The target is a DUF59 domain-containing protein from a Gammaproteobacteria bacterium.

Target sequence: MGGSAVVVSPETVRAAVGRVLDPHINVNLDEMGMVSDISIGKQGDVEVSIVFPCLGCPAYTMLKEQVRHQVSRVDGVKSVRVKVDWEGHWDRSQMSERAKLYAQQHGYRI

Starting minibinder: GLNYESFREFRYELEDGFTLYFGVDKDYVNILIEDEYGEKFLARVPKSRVPLRDINRMLNAKSPDEFVDAVNDFRRRYPGLMRFRRLR

Modelled complex:
Amino acid sequence: MGGSAVVVSPETVRAAVGRVLDPHINVNLDEMGMVSDISIGKQGDVEVSIVFPCLGCPAYTMLKEQVRHQVSRVDGVKSVRVKVDWEGHWDRSQMSERAKLYAQQHGYRI
Amino acid sequence: GLNYESFREFRYELEDGFTLYFGVDKDYVNILIEDEYGEKFLARVPKSRVPLRDINRMLNAKSPDEFVDAVNDFRRRYPGLMRFRRLR
């Protein structure tokens, strides 16, 4: 029996997104506070919304492709859409303590 | 500085199909984002709340890249003042 009949869990999708790392500071997108929403349709259509710290971030394409790849491997997922959440407000207070410490140790201004 | 009778638009396409529009009216600087799915998001910045030179940096940008850089610098300097809201 294939996994396509399985109801898709938001927690499992968030874990999949959490396997994607920010290329600059080697922490995952969830630790960066960049995952603002996960929407799951009845047909296994998943939409992941990502808040980016800046407009025109050069990593957009690479990160979206990596998120799409990881989420597409989750049981029950039939399609994946990765969107930028322009309504979301990102600031460093949304980062995990690990991510904040890493940025501080490397002189990274966020 | 600002010319309220002129409306300037930059069409800036990000690699994944985002389009930015920029306009200035009497009281606001307006930035509109249209995503690849046709959803639109508007930010309106009150001109009374920022120094004119910061508005002029956005208005006087010579390329889409310069415009995006000016907007990003603005967002860092004035946290929370440029907020995008979905248009219905």

Every structure here, and the effect of every sequence change, is inferred from computational prediction rather than measured.

There is reason to expect that F41->W/V68->E makes binding neither stronger nor weaker. On binder strand 4, W41 keeps the old ring's contact with target W86 but not with target E87. On helix 2, E68 lies against target L55 as valine does. The starting design remains the incumbent.

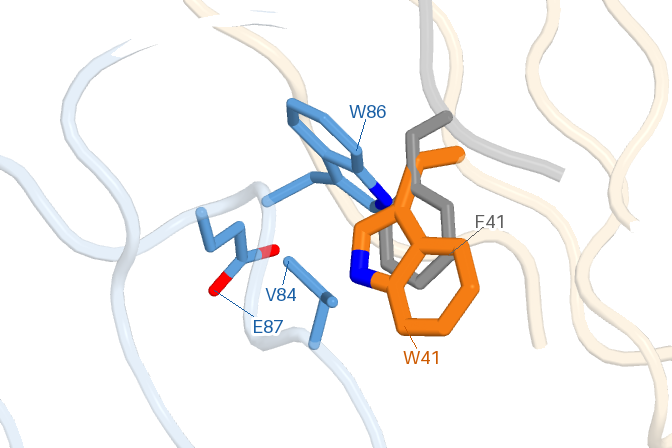
F41->W beside target V84, W86 and E87, with the old side chain gray, the new one orange and target residues blue. Only one of the repeated predictions is pictured each time, with dashes for its possible hydrogen bonds; the description keeps to bonds found in a majority of the models.

Computationally, the candidate carrying F18->L/F41->W/F84->L binds comparably to the incumbent, which stays. On binder strand 2, L18 gives up target Y60 and V84, but all three new side chains still meet target W86. That tryptophan apparently accepts different hydrophobic partners.

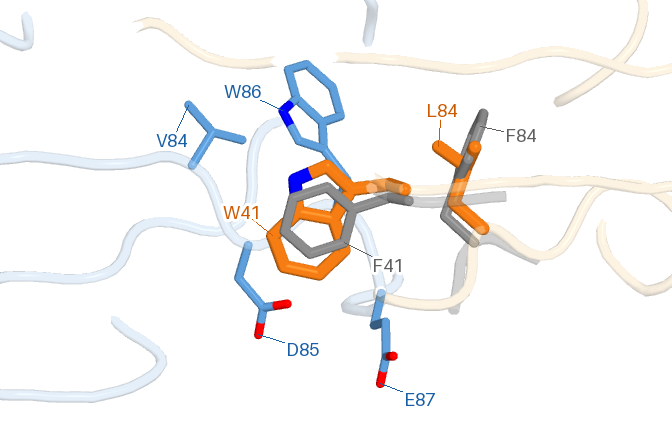
F41->W/F84->L near target V84, D85, W86 and E87.

Here is the call for F41->I/N72->A: predicted binding is far down. The incumbent's F41 rests against target W86 and E87, while its N72 contacts target C54 and hydrogen-bonds to the target L55 backbone. Alanine's side chain cannot make that bond, which may matter, but the candidate has no reliable pose to inspect.

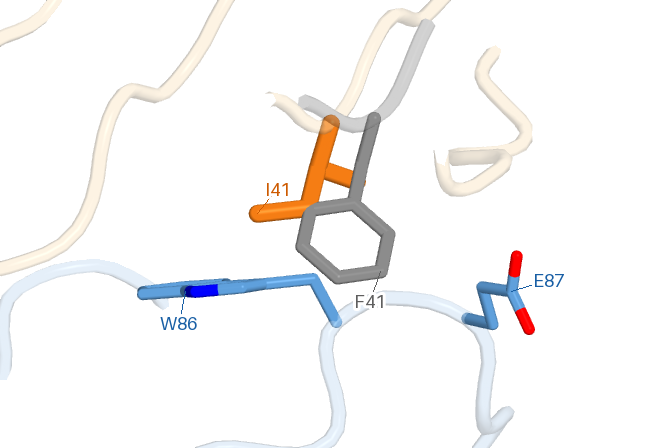
F41->I with target W86 and E87.

The L14->E/F84->A/R85->Y variant is predicted to bind much worse, and its placement is uncertain. It puts a charge where binder L14, on strand 1, meets target G56, and strips away the loop ring that binder F84 lays against target W86. Either could be costly, and the substitution at 85 cannot be excluded.

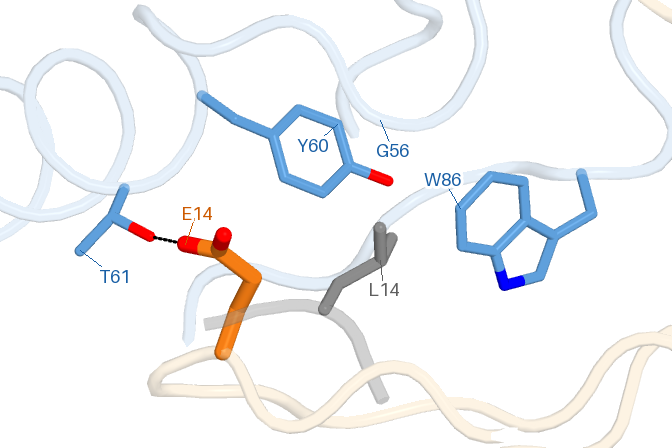
L14->E among target G56, Y60, T61 and W86.

If F41->R/R83->Q is introduced, the computed verdict is impaired binding. Binder R41 still reaches target W86 but brings positive charge close to target K83. Repulsion plausibly outweighs the new hydrogen bond from binder Q83 to target H89.

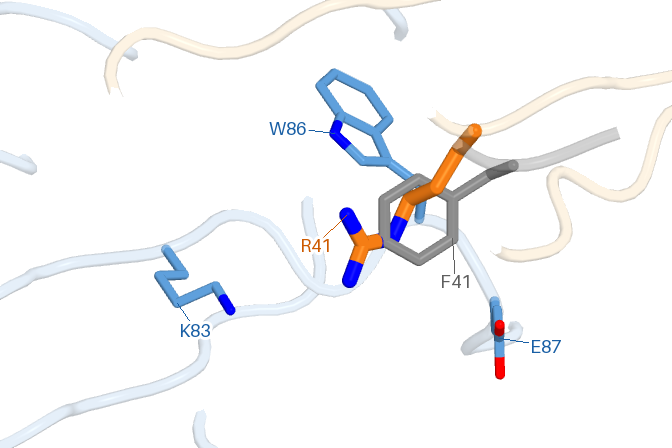
F41->R alongside target K83, W86 and E87.

With F18->E/V24->I/V71->W, the modelled association seems to improve, and this candidate becomes the incumbent. Binder E18 trades contact with target Y60 and V84 for a salt bridge to target K64, while staying against target W86. Binder I24 makes no lasting contact, and position 71 leaves target L55 to graze W86. The salt bridge is an attractive explanation, though it is not tested alone.

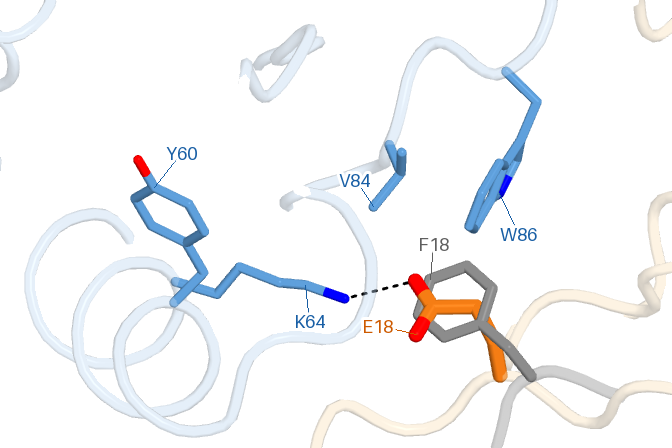
F18->E amid target Y60, K64, V84 and W86.

We can expect E18->V/I33->Y/W71->L to weaken binding. Binder V18 only brushes target K64, and binder L71 has no stable contact. On strand 3, Y33 adds target L55 to the existing W86 contact, but that apparently cannot make up for losses that include the salt bridge.

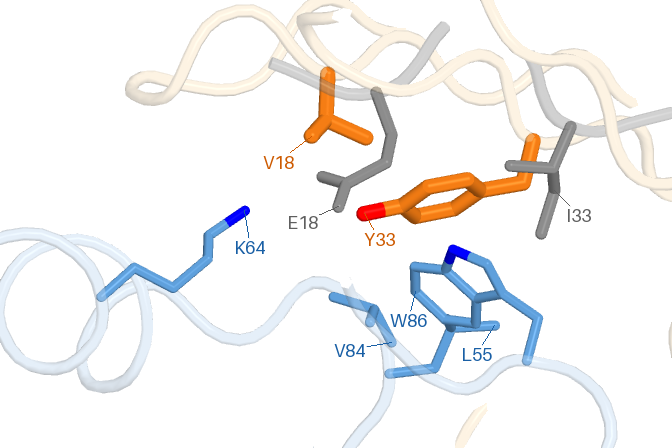
I33->Y/E18->V with target L55, K64, V84 and W86.

In the computation, D35->E/F84->M binds very unfavorably compared with the incumbent and yields no trustworthy pose. Binder D35, on strand 3, only skims target K83 beforehand, whereas binder F84 sits against target W86. Losing the ring may hurt, as may lengthening the acid, and the contacts cannot separate the two.

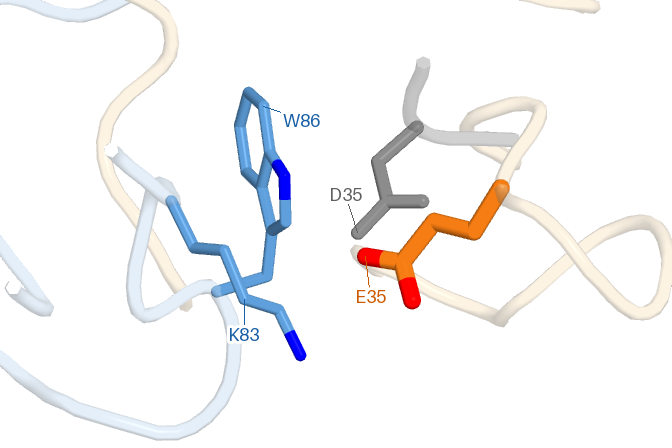
D35->E near target K83 and W86, with the variant overlaid on the incumbent's pose.

The call for E18->H/D65->A/R85->D is that predicted binding is down. Binder H18 contacts target V84 and hydrogen-bonds to target W86, yet target K64 loses its salt bridges to both binder position 18 and binder D16. Binder D85 also puts an acid near target E87, while position 65 stays off the interface. Poorer charge matching is a likely cause.

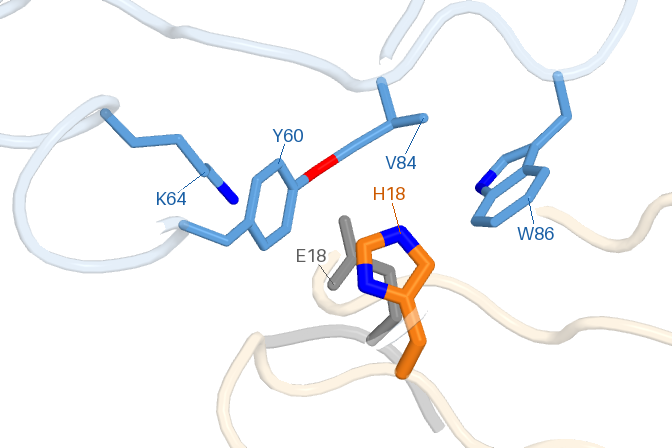
E18->H beside target Y60, K64, V84 and W86.

The I33->V/D65->N/R85->K variant probably binds better, going by the prediction, and takes over as incumbent. Binder V33 keeps its contact with target W86 using a smaller side chain. Binder N65, on helix 2, now grazes target P58, and binder K85 touches target E87 as lightly as arginine does. These small differences do not really explain the gain.

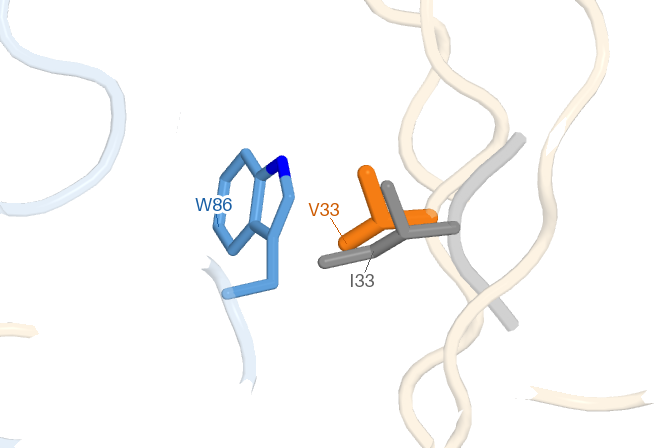
I33->V against target W86.

If E18->L/V68->I/K85->H goes in, the predicted verdict for binding is impairment. Binder L18 retains target W86 but cannot pair with target K64, and binder I68 keeps target G56 but drops C57. Binder H85 remains marginal. Elsewhere, binder D16 loses its packing against K64, and binder N72 replaces binder R75 against target L55. Again, removing the acid at 18 accompanies a decline.

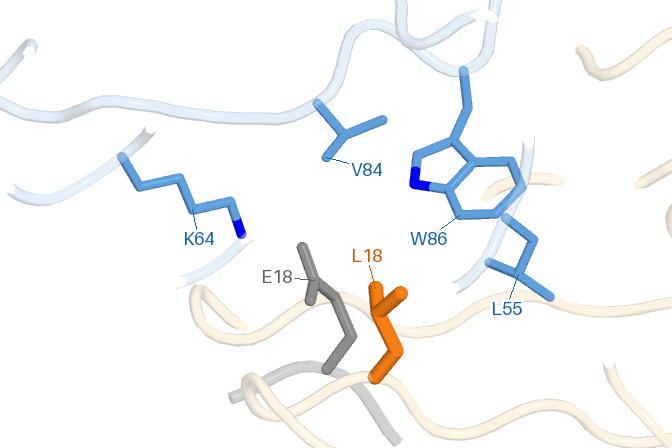
E18->L near target L55, K64, V84 and W86.

With E39->G/F41->M, the modelled association deteriorates sharply. Binder M41 preserves the contacts with target W86 and E87, while G39 forfeits the salt bridge to target K83. That points toward position 39, where glycine could also loosen strand 4, although methionine may be a poor stand-in for the ring.

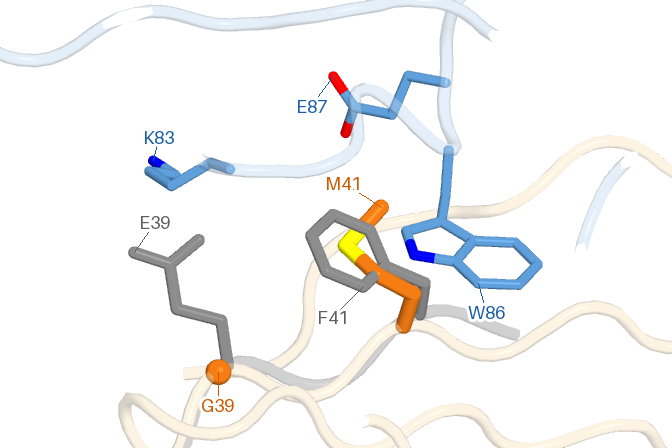
F41->M/E39->G with target K83, W86 and E87.

There is reason to expect much weaker binding from E15->K/D35->E/F41->L, which cannot be placed with confidence. In the incumbent, loop residue E15 lightly touches target P58 and T61, and binder D35 is similarly peripheral. Binder F41 is the only firm contact altered, but D35->E has now appeared in two steep declines, so the cause is unresolved.

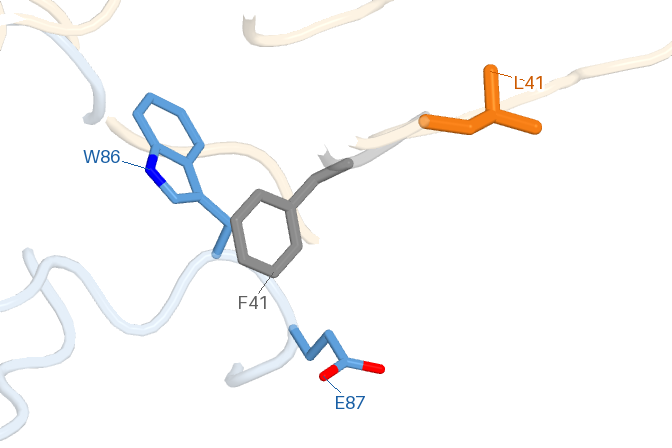
F41->L by target W86 and E87, with the variant superimposed on the incumbent's pose.

Computationally, the candidate carrying E39->L/F41->S binds far less favorably than the incumbent, with no dependable pose. Binder strand 4 loses both the acid that pairs with target K83 and the ring that covers target W86 and E87, plausibly removing two anchors at once.

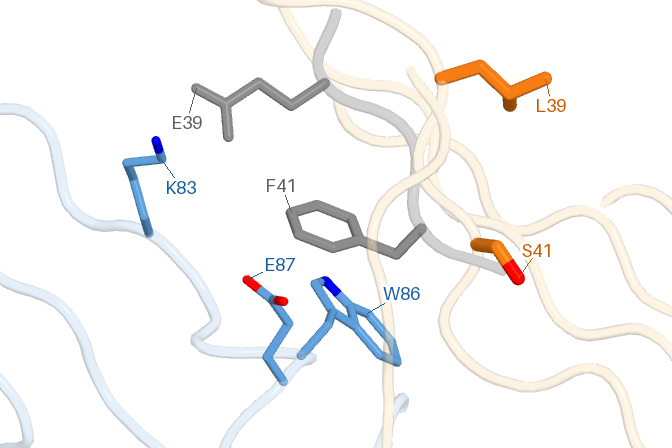
F41->S/E39->L with target K83, W86 and E87, the variant laid onto the incumbent's pose.

For N72->F/F84->L, the call is that predicted binding is far down. Binder F72 contacts target C54, C57 and W86 but sacrifices the hydrogen bond to the target L55 backbone, and binder Y37 loses its bond to the target V82 backbone. Binder L84 still meets target W86 and was tolerated in an earlier combination, so suspicion falls mainly on position 72.

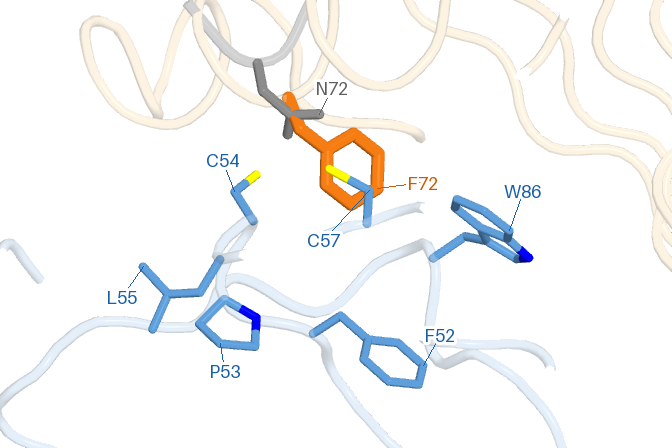
N72->F among target C54, L55, C57 and W86.

The E18->D/W71->V variant is predicted to bind better and becomes the incumbent. The shorter binder D18 keeps the salt bridge to target K64 and the contact with target W86, and adds a hydrogen bond to that tryptophan. Binder V71 gives up the contacts W71 makes with target L55 and W86, while binder L20 now reaches W86. The pair may allow a better fit around the indole ring.

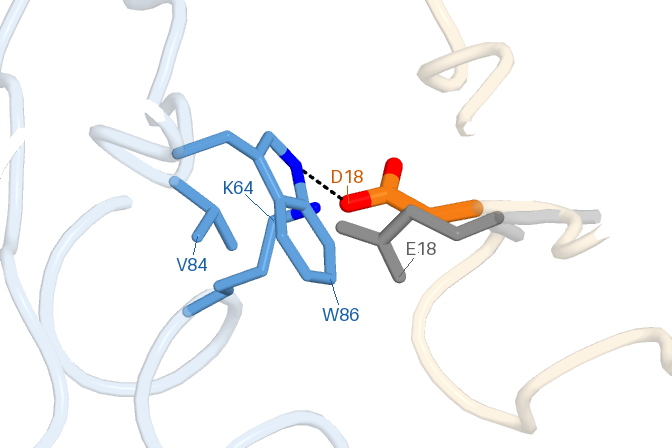
E18->D with target K64, V84 and W86.

That candidate is the best overall. It carries F18->D/V24->I/I33->V/D65->N/R85->K, with position 71 back to valine. Its interface is modelled confidently, and its predicted binding is far better than the starting design's.

Final sequence: GLNYESFREFRYELEDGDTLYFGIDKDYVNILVEDEYGEKFLARVPKSRVPLRDINRMLNAKSPNEFVDAVNDFRRRYPGLMRFKRLR

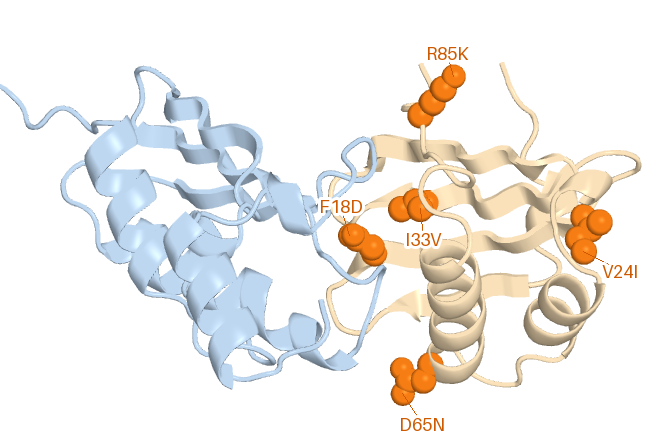
The whole final complex, with the target pale blue, the binder pale orange and side chains that differ from the start as orange spheres.

The predictions favor a binder that surrounds target W86 with hydrophobic side chains, here L20, V33, F41 and F84, and offers acids to the nearby lysines. Binder D16, D18 and E36 pair with target K64, and binder E39 with target K83. Position 18 fares best in designs with an acid, particularly aspartate, and position 41 in those with phenylalanine or tryptophan. The predictions also favor keeping binder N72 and Y37, whose side chains hydrogen-bond to the target backbone at L55 and V82.

Since the substitutions all come in groups, the warnings are inferences: avoid a nonaromatic residue at binder position 41, positive charge near target K83, an acid near target E87, loss of the acids at binder 18 or 39, glutamate at binder 35, and a nonpolar replacement for binder N72.